Interviewer: The target is a DUF7793 domain-containing protein from Flavobacteriales.

Target sequence: MVLKELSVVSKIGIPSADINIYSNDIMHIHIKVRNTFELSDSMEIVEARTKLAQGKKYPVLYTTEHSFVTPSKEVNNYVASEERSKLVIADAFVIKSLPQRLAAKTYMLFKGPVRPTRFFSNNSDAIEWLKTFL

Starting minibinder sequence: SKAEEILKESLPEPPNAAETLEEAYQVNKALRRQIKVMISYLLDEGDYEGAEKIIKLKKKIDKQIAKLKIKLYKKENQ

Co-folded model of the target and the binder:
Amino acid sequence: MVLKELSVVSKIGIPSADINIYSNDIMHIHIKVRNTFELSDSMEIVEARTKLAQGKKYPVLYTTEHSFVTPSKEVNNYVASEERSKLVIADAFVIKSLPQRLAAKTYMLFKGPVRPTRFFSNNSDAIEWLKTFL
Amino acid sequence: SKAEEILKESLPEPPNAAETLEEAYQVNKALRRQIKVMISYLLDEGDYEGAEKIIKLKKKIDKQIAKLKIKLYKKENQ
Repeated sequence: MVLKELSVVSKIGIPSADINIYSNDIMHIHIKVRNTFELSDSMEIVEARTKLAQGKKYPVLYTTEHSFVTPSKEVNNYVASEERSKLVIADAFVIKSLPQRLAAKTYMLFKGPVRPTRFFSNNSDAIEWLKTFL
Repeated sequence: SKAEEILKESLPEPPNAAETLEEAYQVNKALRRQIKVMISYLLDEGDYEGAEKIIKLKKKIDKQIAKLKIKLYKKENQ
């Protein structure tokens, strides 16, 4: 709904995700993985988003196609790393399900973010928060 | 404690508004996956008492998954 109102300036599709940059300078990563979001999925996305960004930093919106997809332990470690942080101003994750809410709690309790990170139940709130970094 | 924060979110209650047996099964499997990750982190930190509490939660989820699997088998073979 809110996302359908945004103009896409550039995009790239890969097996694990569709990545868009919107005209308002928000990067949107829509994850297509079904069950476990693995380290290889995350690294593939980082490579693709880095190419798409062309050196520019973005606040990033994360959404999931499948409501039960959750990250592996290795992904939690990677998300907290400096390598994963390059060119990312802030992370907003839109989460839908109890397993995803538990995954968010796990990350916040055991790793904690190295950059502004928040979890939302809807796209609109996530986008409004991300705009504060533009 | 971290284990107590987990238990607040993960108390063994019926899954929210699962529409089908298949959905309930997938929800519980995803919950178990995350509980295993949490146990692993608790063990890494040496919080063995916390890990034991969360292992008890995992055992409840294991039982629920087994029940759902049997129900799905029966449904598919009617």

Designer: All structures and binding effects discussed here are inferred by computation rather than observed.

Interviewer: What happens when the binder's Glu9 is mutated to Tyr?

Designer: The calculation neither favors nor disfavors it. Glu9, in the binder's first helix, forms a salt bridge with the target's Arg101 and lies against Lys105. Tyrosine gives these up and rests on the target's Leu102, so a nonpolar contact seems to compensate for the charge pair. The parent sequence, meaning the best design so far, keeps Glu9.

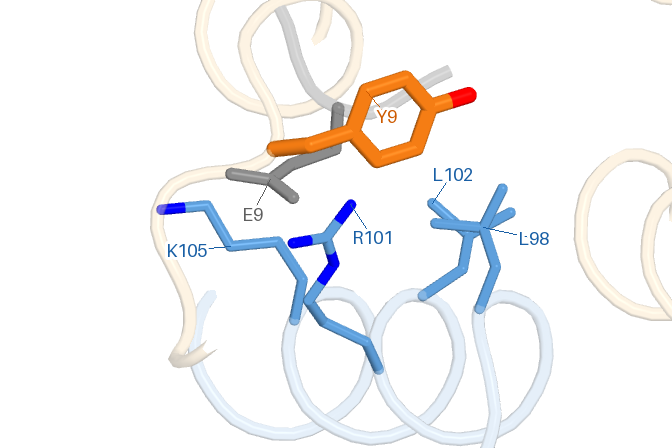
Glu9 to Tyr, with the old side chain in gray, the new one in orange, and target residues Leu98, Arg101, Leu102 and Lys105 in blue. Dashes in these pictures mark polar contacts in a single prediction; a bond that most other predictions lack is treated as absent in the text.

Interviewer: How about Ala30 to Arg together with Tyr41 to Phe?

Designer: This variant is strongly disfavored by the calculation, which cannot place it reliably on the target. Both positions are in the second helix. Ala30 fits against the target's Phe68 and Pro99, where a long, charged arginine may lack room. Tyr41 contacts the target's Lys73, Thr106, Phe110 and Lys111 and hydrogen-bonds to Asn77, a bond phenylalanine has no hydroxyl to make. Either mutation could be responsible.

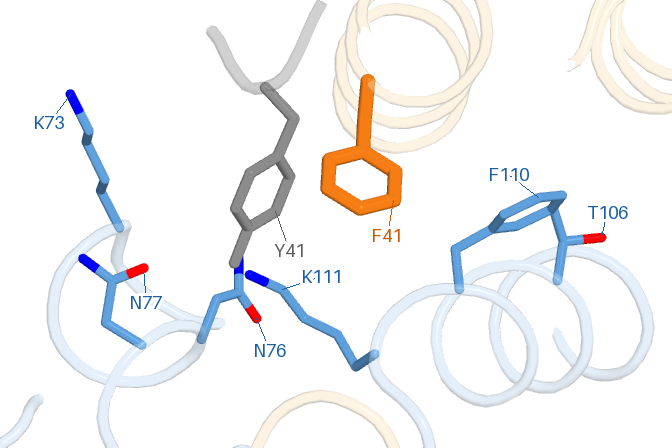
Tyr41 to Phe, with the target's Lys73, Asn77, Thr106 and Phe110.

Interviewer: And Glu9 to Gly in the binder?

Designer: The calculation strongly disfavors it, and no dependable binding arrangement emerges. The salt bridge to the target's Arg101 goes, but tyrosine loses that too without harm. More likely, glycine offers no replacement contact, and its flexibility loosens the first helix.

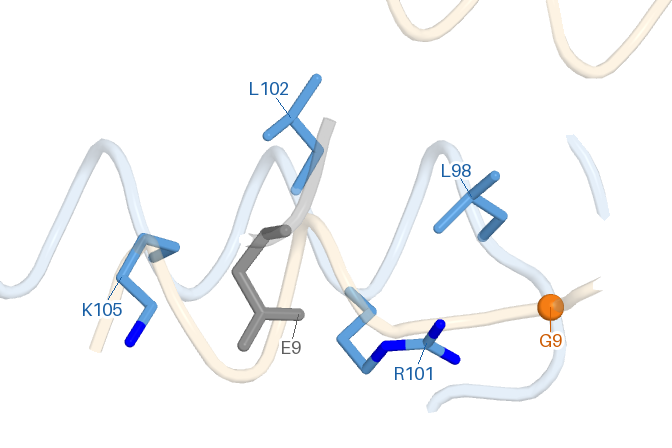
Glu9 to Gly laid onto the parent's pose, with the target's Arg101, Leu102 and Lys105.

Interviewer: What comes of Glu23 to Asn with Gln34 to Lys?

Designer: The pair is heavily disfavored, leaving the binder's placement uncertain. In the parent's second helix, Glu23 leans on the target's Phe68, while Gln34 hydrogen-bonds to Thr70 and nestles against Leu102 and Ala103. Asparagine shortens the reach toward Phe68, and lysine would bring a charge into a partly nonpolar site. This variant cannot separate those effects.

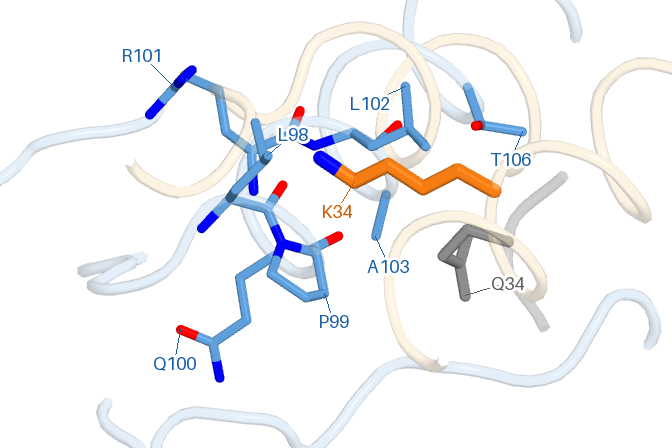
Gln34 to Lys laid onto the parent's pose, with the target's Pro99, Leu102, Ala103 and Thr106.

Interviewer: Suppose Gln34 to Lys is paired with Val27 to Leu.

Designer: That is also strongly disfavored by the calculation, again without a trustworthy model of the complex. The binder's Val27 sits against the target's Phe68 and Pro99, and leucine preserves its hydrophobic character. Suspicion falls on Lys34, which this variant shares with the previous one, although it has not been tested alone.

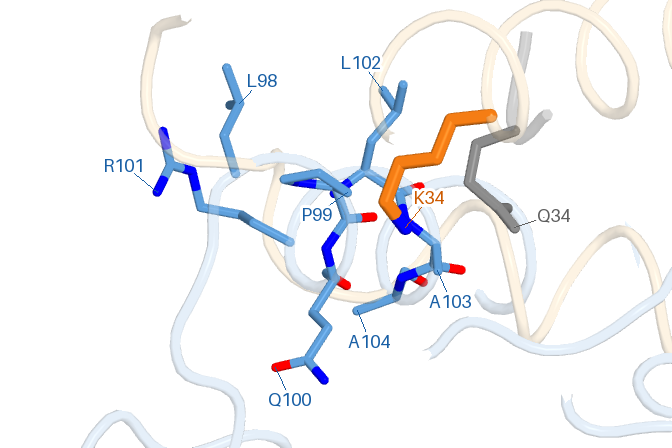
Gln34 to Lys laid onto the parent's pose, with the target's Leu98, Pro99, Leu102 and Ala103.

Interviewer: What does the binder's Glu45 to Met do?

Designer: The calculation is indifferent to it. At this position in the second helix, both side chains lie against the target's Phe110. The contact probably relies on a flexible, unbranched chain, which both provide, more than on charge. Glu45 stays.

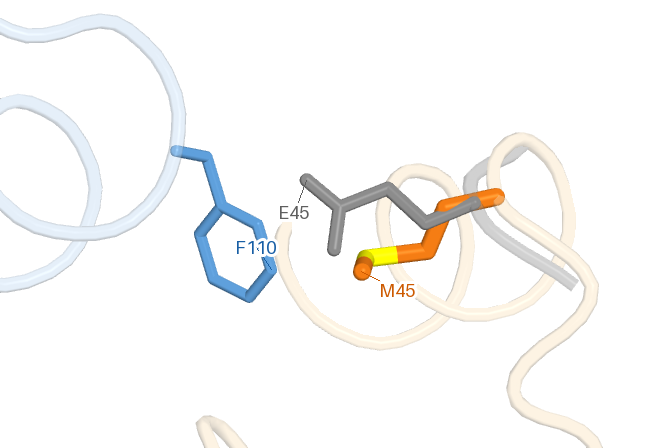
Glu45 to Met, with the target's Phe110.

Interviewer: And Arg33 to Ile, in the same helix?

Designer: It comes out about level with the parent sequence. Arg33 hydrogen-bonds to the backbone of the target's Asn35 and Phe68, and also to Thr36 and Thr70. Isoleucine only grazes Thr36, so the contacts alone would suggest a loss. Perhaps those bonds gain little over bonds to water. The mutation is not kept.

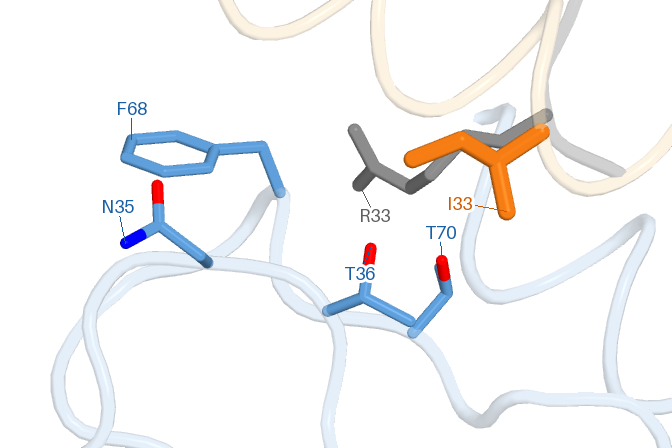
Arg33 to Ile, with the target's Asn35, Thr36, Phe68 and Thr70.

Interviewer: How does Ser40 to Ala fare alongside Glu45 to Phe?

Designer: This variant is disfavored by the calculation. The binder's Ala40 still touches the target's Lys73 but lacks serine's hydrogen bond to it, while Phe45 retains the contact with Phe110. Elsewhere, the binder's Lys2 loses its hydrogen bond to the Leu109 backbone, Tyr41 loses its bond to Asn77, and Met38 parts from Thr106. The missing hydroxyl or the rigid new ring could be unsettling the fit.

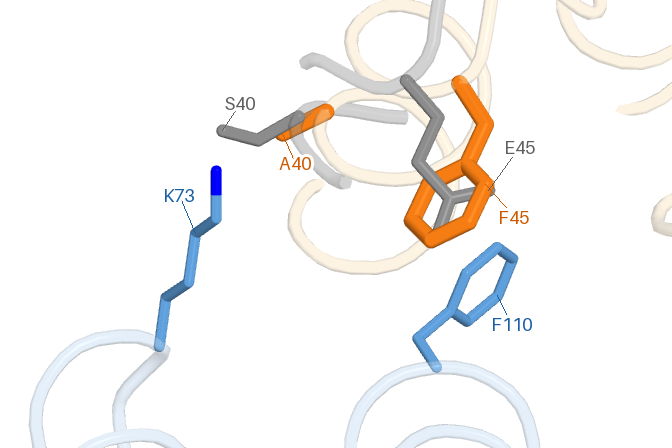
Ser40 to Ala and Glu45 to Phe, with the target's Lys73 and Phe110.

Interviewer: What about the binder's Gln34 to Phe, by itself?

Designer: The calculation disfavors it by a wide margin and finds no convincing way to dock it. Phenylalanine cannot hydrogen-bond to the target's Thr70, and its ring may crowd Leu102 and Ala103. Taken with the lysine variants, this suggests that the site suits a slim, neutral, polar side chain.

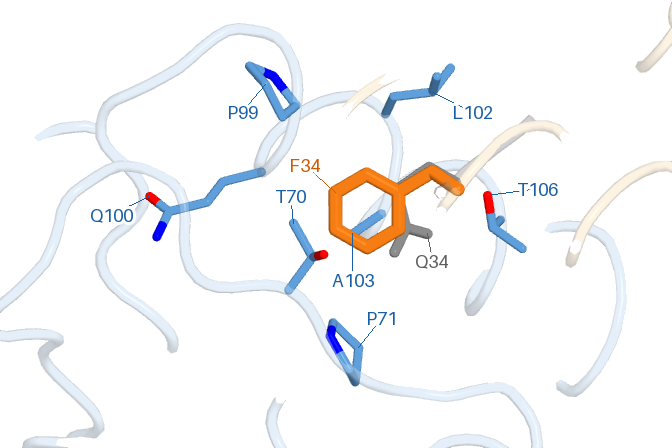
Gln34 to Phe laid onto the parent's pose, with the target's Thr70, Pro71, Leu102 and Ala103.

Interviewer: What is the result of Ser10 to Val with Val27 to Leu?

Designer: The combination is favored by the calculation and becomes the parent sequence. In the binder's first helix, Ser10 hardly reaches the target's Leu102, whereas valine settles against it. Leu27 maintains the contacts with the target's Phe68 and Pro99. Better covering of this hydrophobic surface plausibly explains the gain, though neither mutation can be credited alone. Leu27 is tolerated here, which strengthens the earlier case against Lys34.

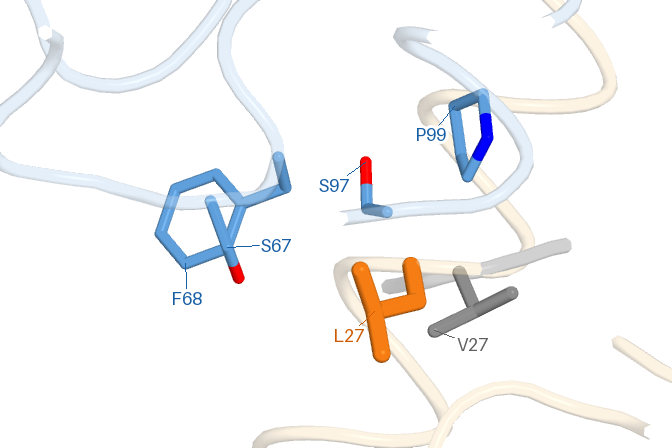
Val27 to Leu, with the target's Phe68 and Pro99.

Interviewer: From that parent, what about Pro14 to Ile and Val37 to Ile?

Designer: The calculation favors this variant, and both mutations carry forward. Position 14, in the binder's first helix, only exchanges a faint touch on the target's Arg101 for one on Leu98. In the second helix, the larger Ile37 keeps valine's contact with Lys73 and also reaches Ser72.

Other binder residues adjust too. Ala17 meets the target's Leu98, Gln34 gains a hydrogen bond to the Pro71 backbone, and Tyr41 gains one to Asn76, while Ala30 leaves Phe68. The binder appears to sit more snugly, and either mutation could contribute.

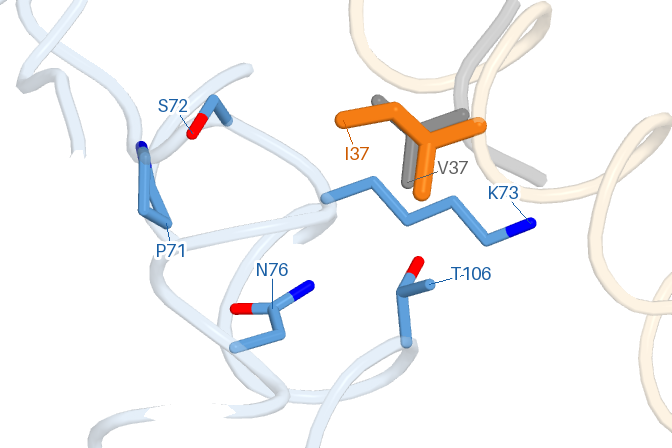
Val37 to Ile, with the target's Pro71, Ser72, Lys73 and Asn76.

Interviewer: What happens with Gln64 to Lys and Lys71 to Glu, in the binder's third helix?

Designer: They are disfavored by the calculation. Neither position makes lasting contact with the target, before or after. Even so, the binder's Glu9 loses the salt bridge it has by now formed with the target's Lys105, and Ala17 separates from Leu98. The binder's Glu5 picks up Lys105 and Leu109, and Arg33 bonds to Thr70. These mixed shifts do not clearly account for the result.

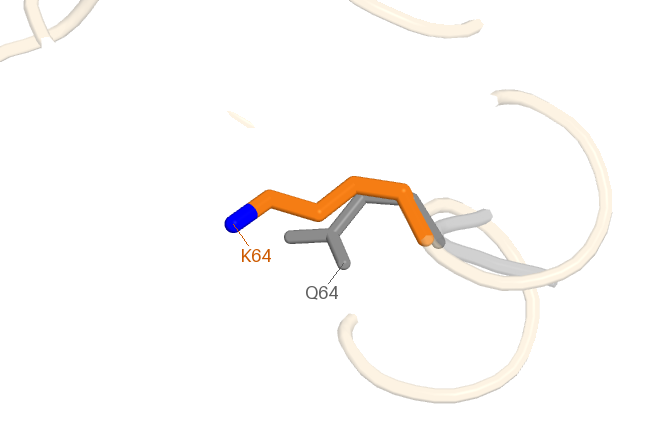
Gln64 to Lys, with no target residue near enough to show.

Interviewer: And the binder's Ala3 to Gly with Arg33 to Ser?

Designer: The calculation disfavors the pair. Gly3 loses alanine's light touch on the target's Leu109 and Phe110, and Ser33 gives up the hydrogen bonds to Asn35, Thr36 and Phe68. The binder's Ala17 also leaves Leu98, while Ala30 regains Phe68. Since isoleucine at 33 is tolerated in an earlier parent, the lost bonds are a doubtful explanation. Glycine may weaken the first helix, or serine may be too small.

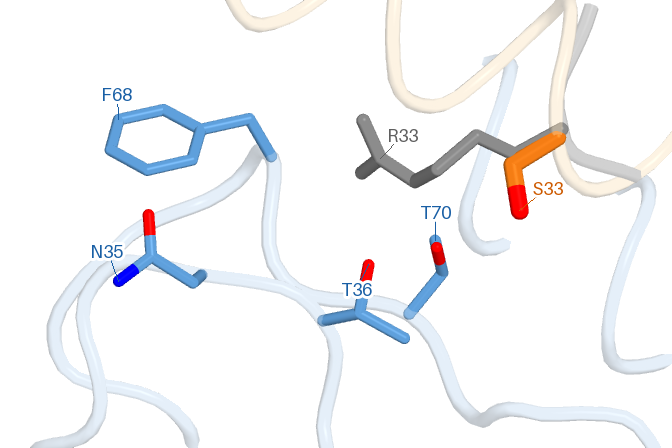
Arg33 to Ser, with the target's Asn35, Thr36, Phe68 and Thr70.

Interviewer: How does the calculation treat Ala17 to Glu with Ile39 to Val?

Designer: It disfavors them. Ala17, in a binder loop, rests on the target's Leu98, and glutamate fails to hold that contact. The binder's Glu13 loses Leu98 too, although Glu5 gains a salt bridge to Lys105 and Ala30 returns to Phe68. A charge probably suits that leucine poorly. Position 39 stays off the target, but valine could disturb the binder's own packing, so the cause remains open.

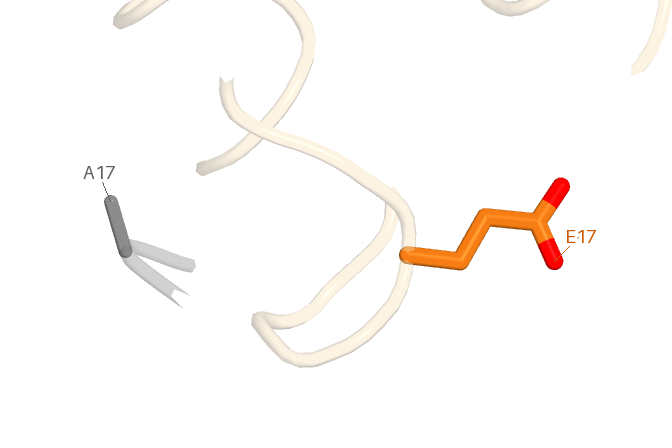
Ala17 to Glu, with the old binder laid onto the new pose and no target residue near enough to show.

Interviewer: What about Asn28 to Ala, in the binder's second helix?

Designer: The calculation shows no real preference. Neither side chain engages the target consistently, and alanine's general suitability for helices brings no evident benefit. The parent sequence keeps Asn28.

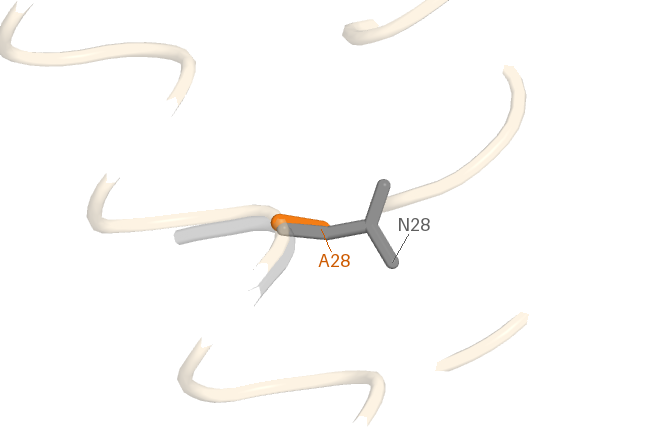
Asn28 to Ala, with no target residue near enough to show.

Interviewer: And Asp62 to Pro, in the binder's third helix?

Designer: That mutation is favored by the calculation and joins the parent sequence. Neither residue has a stable contact with the target, and the only difference at the interface is that the binder's Ile6 leaves the target's Leu109. The contacts do not explain the gain. Proline usually bends or breaks a helix, so this is no general recipe.

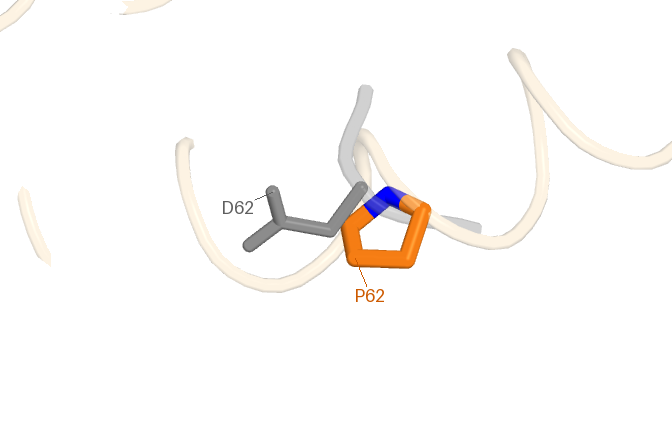
Asp62 to Pro, with the old binder laid onto the new pose and no target residue near enough to show.

Interviewer: Which design is best overall?

Designer: The one carrying Ser10 to Val, Pro14 to Ile, Val27 to Leu, Val37 to Ile and Asp62 to Pro. The calculation strongly favors it over the start and models its interface with confidence.

Final sequence: SKAEEILKEVLPEIPNAAETLEEAYQLNKALRRQIKIMISYLLDEGDYEGAEKIIKLKKKIPKQIAKLKIKLYKKENQ

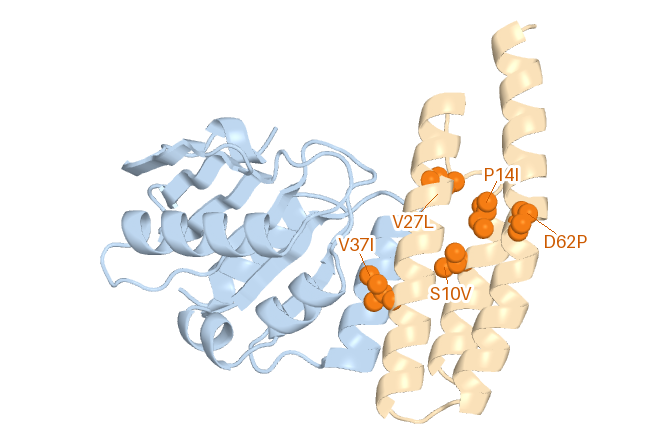
The final complex, with the target in pale blue, the binder in pale orange, and side chains that differ from the start as orange spheres.

Interviewer: So what does this target want from a binder?

Designer: The predictions favor nonpolar cover for the target's Phe68, Leu98, Pro99 and Leu102, supplied by the binder's Val10, Ala17, Leu27, Ala30 and Leu31. The binder's Met38, Tyr41 and Leu42 similarly surround the target's Phe110, though Met38, Leu31 and Leu42 are untested by mutation.

Among polar positions, the clearest predicted preference is for the binder's Gln34, whose neutral amide bonds to the target's Thr70 and Pro71. Around the target's Lys73, the favored arrangement has hydrophobic Ile37, the hydroxyl of Ser40 and the charge of Asp44, with Tyr41 bonding to the target's Asn76. Binder positions 9, 33 and 45 are more forgiving, accepting tyrosine, isoleucine and methionine respectively.

The predictions argue against a ring at binder position 34 and glycine at 9. On evidence from paired mutations only, they also discourage a charge at 17, 30 or 34, glycine at 3, and removing the hydroxyl at 40 or 41.